# Minibinder mutations against an OstA-like domain protein

The target is an organic solvent tolerance-like N-terminal domain-containing protein from unclassified Gammaproteobacteria.

Target sequence: MRFNSSVTTRVAMSQFNQVKTKLALGLISLGALSFFISSHGAENLPVDWNLDGELSVTIEDDRRIVNMADNVRVTQGSLLITGDTAVFEYTIDTEELIRITMHGTPVEYQQQLDGDEGNVTGNSDTLILYSDELTAESIVEMIGNAFIQSPTSTMKCATITYVTERDLIREAEGPCEGALSSAPGQ

Starting binder sequence: MSSEKKFKNVKVNLPGGSSMRIKIPEDQVELAKERVEELKKEAESDSDLKFYLILLLSLLEQNQ

All structures and binding outcomes here come from computation, not measurement.

## The pairing strand and the second helix

Round 1 introduces Ile22Leu/Lys23Trp into the starting binder, the initial reference, and computed binding goes down sharply. In the reference, both positions lie on the binder's second strand: Ile22 rests against target Leu55, while Lys23 pairs with that residue's backbone and touches target Glu54 and Ser56. The variant cannot be placed reliably, so either mutation could be responsible.

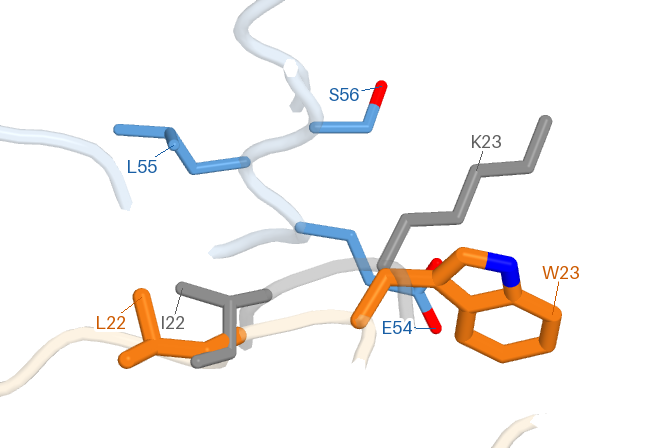
Lys23Trp and Ile22Leu beside target Glu54, Leu55 and Ser56, with old side chains gray, new ones orange and target residues blue. In every panel, a dashed line is a polar contact in that particular model; a bond that most other predictions lack is treated as absent in the text.

In round 2, Glu42Lys/Lys50Ala is strongly disfavored by the calculation. Glu42, on the binder's first helix, has no steady contact. Lys50, on the second, forms a salt bridge with target Asp48, lies against Trp49, and hydrogen-bonds to the Trp49 backbone and Asn50. Alanine offers neither the charge nor the reach, making it the likelier cause, though no dependable pose emerges to confirm this.

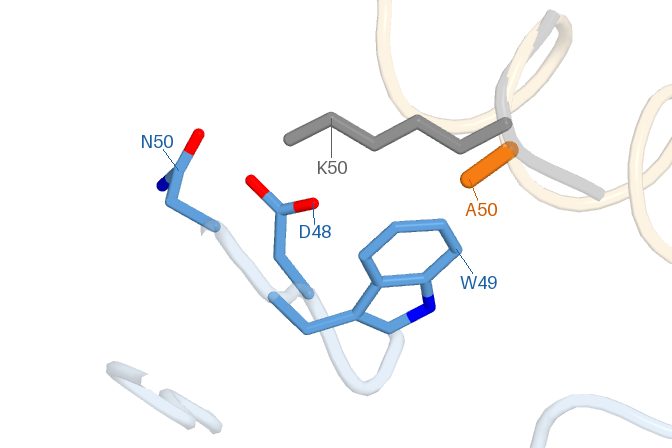
Lys50Ala near target Asp48, Trp49 and Asn50, with the variant laid onto the earlier design's pose.

Glu44Met/Asp48His, in round 3, leaves predicted affinity about level, and the reference stays. Neither the binder's loop position 44 nor its helix position 48 engages the target steadily, before or after. A shifted pose brings binder Phe51 against target Tyr90 and binder Leu55 against target Ile28, without evident benefit.

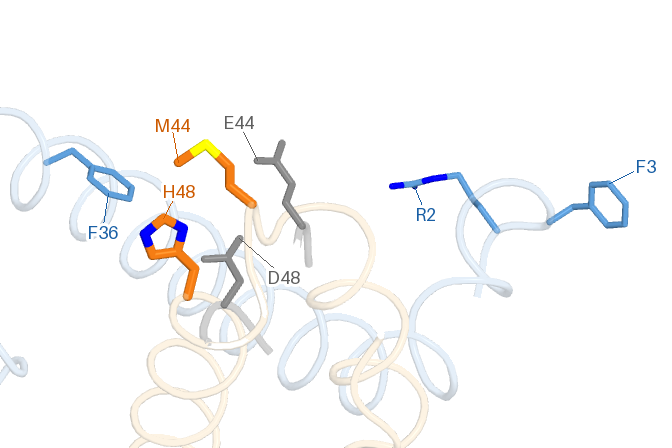
Asp48His and Glu44Met, shown with target Arg2, Phe3 and Phe36.

## The first helix and its surroundings

Round 4 tests Lys23Phe/Arg35Tyr, which is predicted to impair binding. Binder Phe23 keeps the backbone pairing and the contact with target Glu54 but loses Ser56. Tyr35 gives a previously unengaged first-helix position contacts with target Met13 and Phe16, including a hydrogen bond to the Met13 backbone. As the pose moves, binder Leu39 and Glu42 also reach target Phe16 and Lys20. These additions may fail to offset the loss of a lysine suited to the polar strand surface.

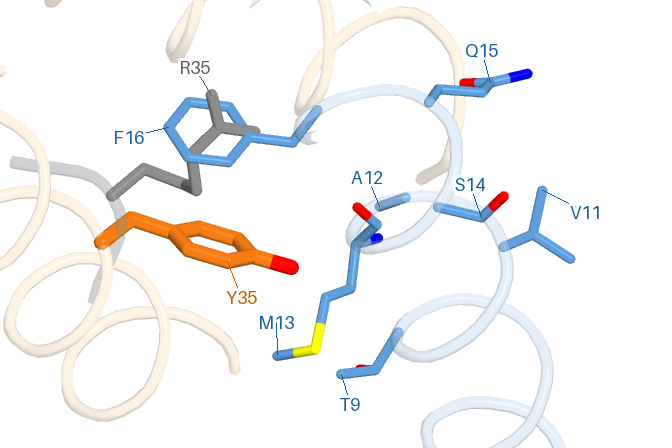
Arg35Tyr with the target stretch from Val11 to Phe16, plus Thr9.

Computed binding is essentially unchanged by Glu38Ala/Ser47Ala in round 5, and the pair is set aside. Binder position 38 remains clear of the target. Ala47 gives up the serine's hydrogen bond to target Asp48, and binder Met20 slips off target Leu55. That hydrogen bond therefore seems dispensable.

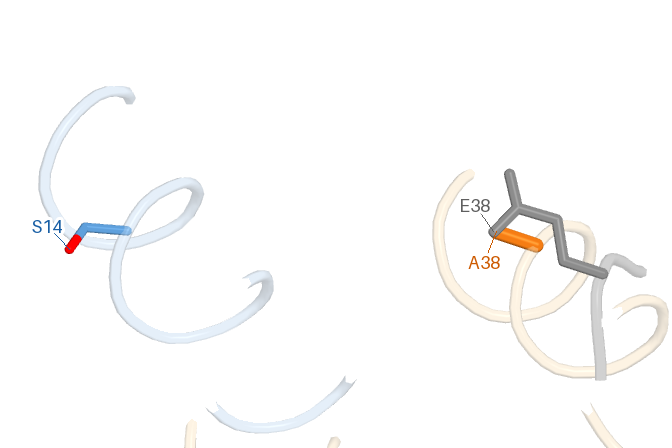
Glu38Ala, shown with target Ser14.

For round 6, Glu38Leu/Glu42Lys is computed to be neutral and is not kept. Binder Leu38 finds no partner, while the previously unengaged position 42 now touches target Ile28. Since the charge reversal is tolerated here, Lys50Ala looks more likely to explain round 2.

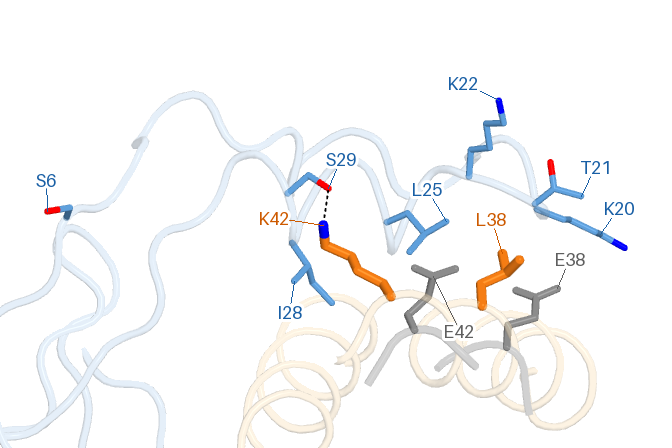
Glu42Lys and Glu38Leu, with target residues including Lys20, Leu25 and Ile28.

## Along the second helix

Round 7 brings Phe51Met/Ser58Gln, with no appreciable change in predicted binding or replacement of the reference. Binder Phe51 only grazes target Tyr90, whereas Met51 leans on target Leu27. Gln58 preserves the serine's hydrogen bond to target Arg64 and reaches Ile59, and binder Ile54 also meets Arg64. Position 58 appears to accept either polar partner for the arginine.

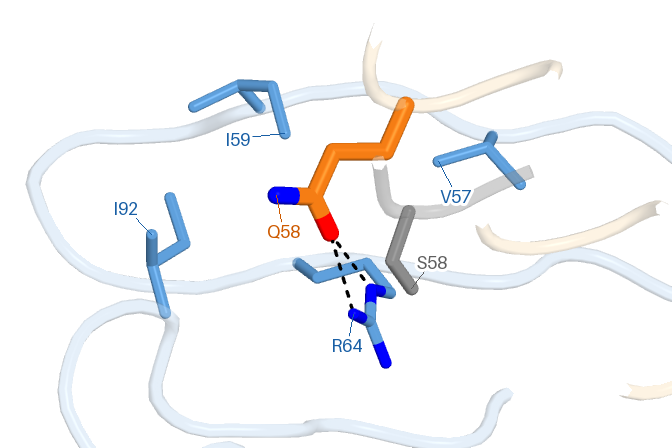
Ser58Gln among target Val57, Ile59, Arg64 and Ile92.

With Asp48Glu/Leu57Tyr in round 8, predicted affinity falls steeply. Binder Asp48 has no steady contact in the reference, but Leu57 nestles against target Leu55 and Val57. A larger, hydroxyl-bearing ring may fit poorly on this aliphatic patch. That remains an inference, because the mutations come together and the variant has no trustworthy pose.

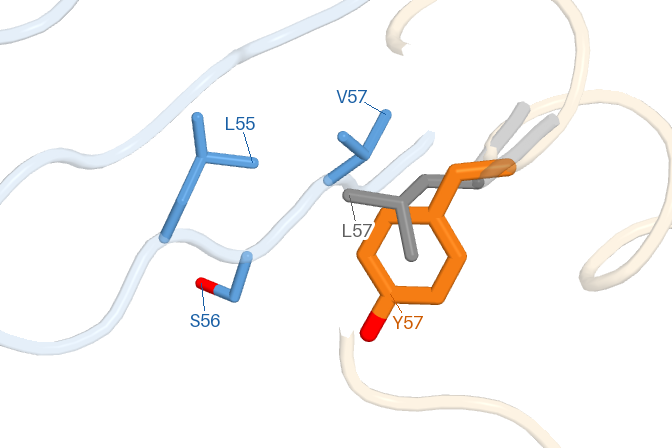
Leu57Tyr beside target Leu55, Ser56 and Val57.

## Around target Glu54

Round 9, Asn9Ser/Asn63Ser, is favored by the calculation and becomes the reference. On the binder's first strand, Asn9 merely brushes target Glu54. Ser9 sits against it and forms a hydrogen bond, a natural role for a small hydroxyl beside a carboxylate. Position 63 has no steady contact in either form. Ser9 is thus the more plausible contributor, although it is not tested alone and the pose also shifts.

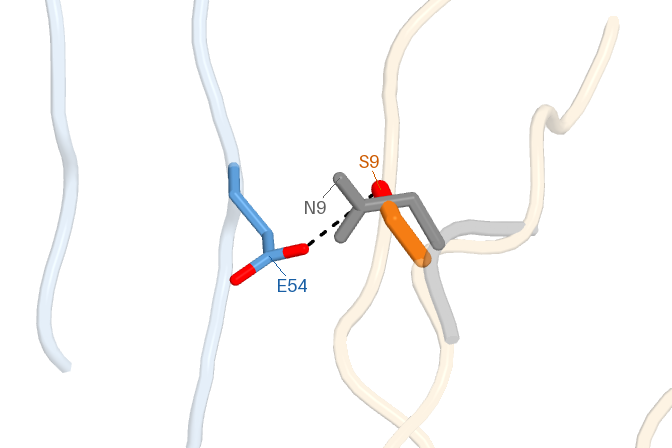
Asn9Ser next to target Glu54.

Lys23Tyr/Glu42Lys follows in round 10 and is computed to be highly unfavorable. Binder Tyr23 retains the backbone bond to target Leu55 but trades contact with Ser56 for Glu54. Binder Arg21 gains a salt bridge to Glu54, and Lys42 skims target Leu30. Given the tolerance for Lys42 in round 6, suspicion falls on the tyrosine. Tryptophan, phenylalanine and tyrosine at position 23 all accompany predicted losses, suggesting that a flexible, charged chain suits this site better than a ring.

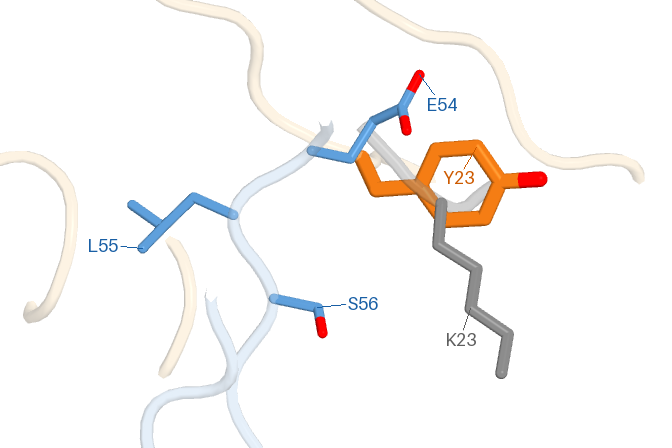
Lys23Tyr alongside target Glu54, Leu55 and Ser56.

## The start of the second helix

In round 11, predicted affinity rises with Ser47Arg/Phe51Asp, and this variant takes over as the reference. Binder Ser47 has only glancing contact with target Val47 and Asp48, while the longer Arg47 reaches Pro46. Phe51 sits at the fringe of target Ala32 and Tyr90, and Asp51 makes no steady contact. Extending the interface and removing an underused hydrophobic ring could each help, but their effects cannot be separated.

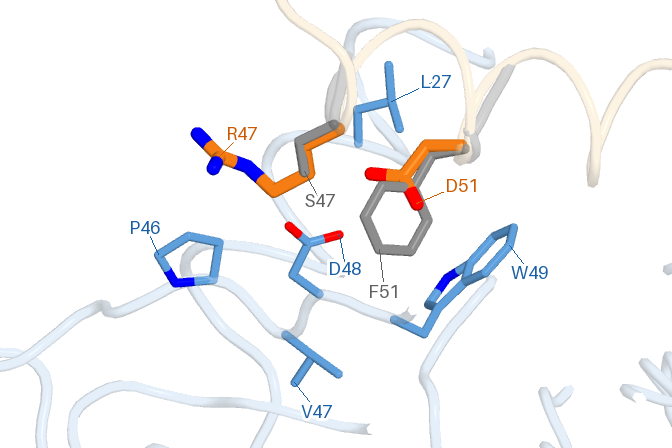
Phe51Asp and Ser47Arg with target Leu27 and Pro46 through Trp49, the old binder laid onto the new pose.

## Against target Leu55 and Val66

Lys11Thr/Ile22Val makes little difference to computed binding in round 12 and is not carried forward. Binder position 11 stays off the interface. Val22 touches target Leu55 as isoleucine does, although binder Leu57 loses its own contact with that residue. The smaller branched side chain seems adequate.

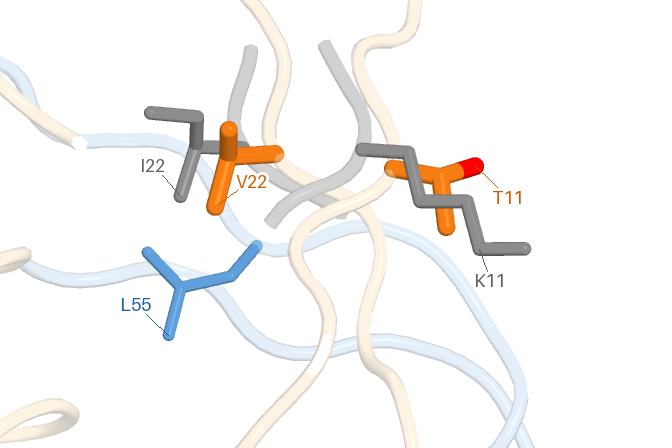
Ile22Val and Lys11Thr, shown with target Leu55.

Round 13 combines Ile22Val/Gln28Phe, and the calculation has no clear preference, so the reference holds. Val22 again meets target Leu55, and first-helix position 28 remains unengaged despite its new ring. Binder Arg21 and Leu57 lose side-chain contact with target Glu54 and Leu55, respectively, at no apparent net cost.

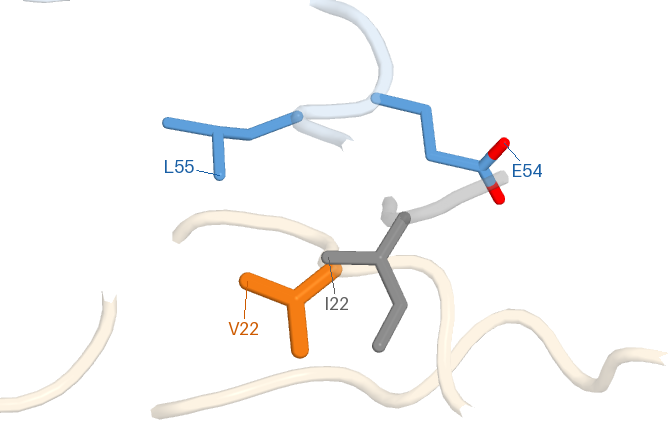
Ile22Val near target Glu54 and Leu55.

Leu39Ile/Ile54Phe, in round 14, is predicted to impair binding severely. Binder Ile54 lies between target Trp49 and Val66. Phenylalanine keeps Val66 and spreads to Ala32, Val57, Arg64 and Tyr90, but leaves Trp49. Binder position 39, previously unengaged, now touches target Phe16. The ring may be too bulky to let the helix seat as before, despite its wider reach.

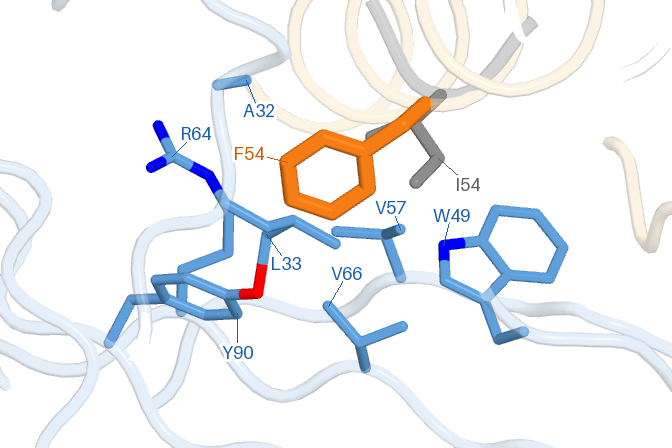
Ile54Phe among target residues including Trp49, Val57, Arg64, Val66 and Tyr90.

Predicted binding holds roughly steady for Ile22Val/Leu59Glu in round 15, leaving the reference in place. Val22 maintains the contact with target Leu55. Binder Leu59 has no steady partner, and glutamate there only just reaches target Lys20, so the opposite charges seem to contribute little.

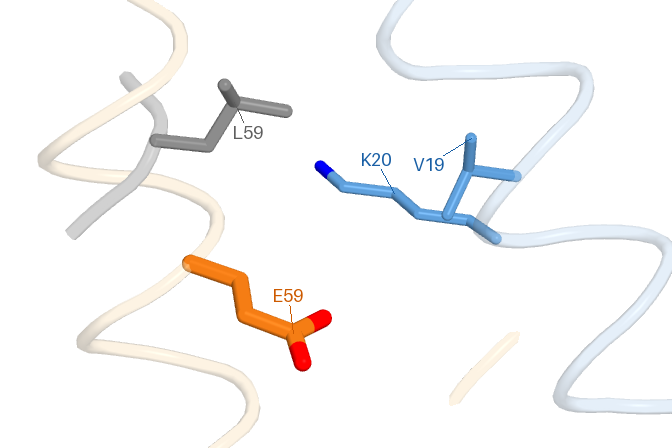
Leu59Glu near target Val19 and Lys20.

Round 16 tests Arg21Leu/Ile54Trp, and computed binding goes down by a wide margin. Binder Leu21 keeps the backbone pairing with target Leu55 and the contact with Glu54, adding Gly53, but lacks arginine's charge. Trp54 retains target Trp49 and Val66 while reaching Ala32, Met68, Phe88 and Tyr90. In the shifted pose, binder Glu38, Tyr52 and Leu55 gain contacts, but Ser58 separates from target Arg64. Both aromatics at position 54 may displace the helix, though neither is tested alone.

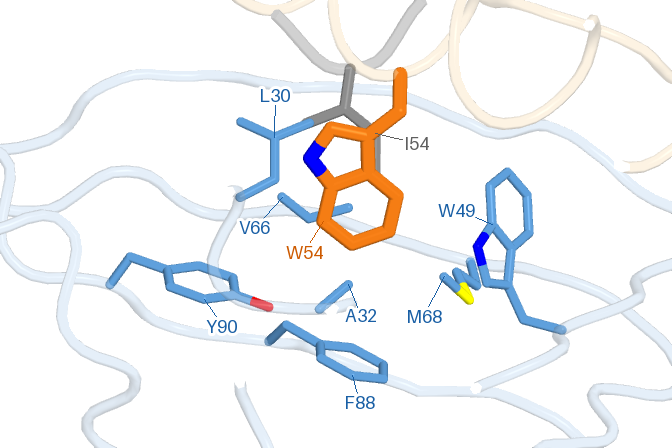
Ile54Trp among target residues including Trp49, Val66, Met68, Phe88 and Tyr90.

## The interface as a whole

The best design is the round 11 reference, carrying Asn9Ser/Ser47Arg/Phe51Asp/Asn63Ser. It is predicted to bind better than the starting design, and its interface is modelled with confidence.

Final binder sequence: MSSEKKFKSVKVNLPGGSSMRIKIPEDQVELAKERVEELKKEAESDRDLKDYLILLLSLLEQSQ

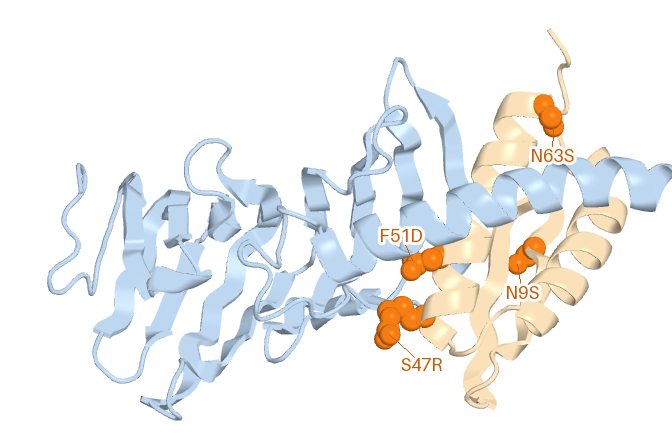
The final complex, with the target pale blue, the binder pale orange and side chains that differ from the start as orange spheres.

The predictions favor a binder strand whose positions 21 and 23 pair with the backbone of target Leu55. Hydrophobic binder residues cover the nearby surface: Met20 meets target Trp49, Leu51 and Leu55, and isoleucine or valine at 22 meets Leu55. Around target Glu54, the preferred design has a small hydroxyl at position 9 and long, basic side chains at 21 and 23.

On the second helix, the predictions favor lysine at 50 for target Asp48, Trp49 and Asn50, and medium-sized aliphatic residues at 54 and 57 for the patch formed by target Trp49, Leu55, Val57 and Val66. A polar residue at 58 partners target Arg64, and binder Glu61 and Gln62 extend the interface to target Ile59. Arg47 and Asp51 are favored as a pair.

The calculations argue against removing Lys50 or placing aromatic rings at binder positions 23, 54 and 57, though each such mutation is tested alongside another. Extra contacts from bulky side chains or the first helix do not by themselves bring better predicted binding.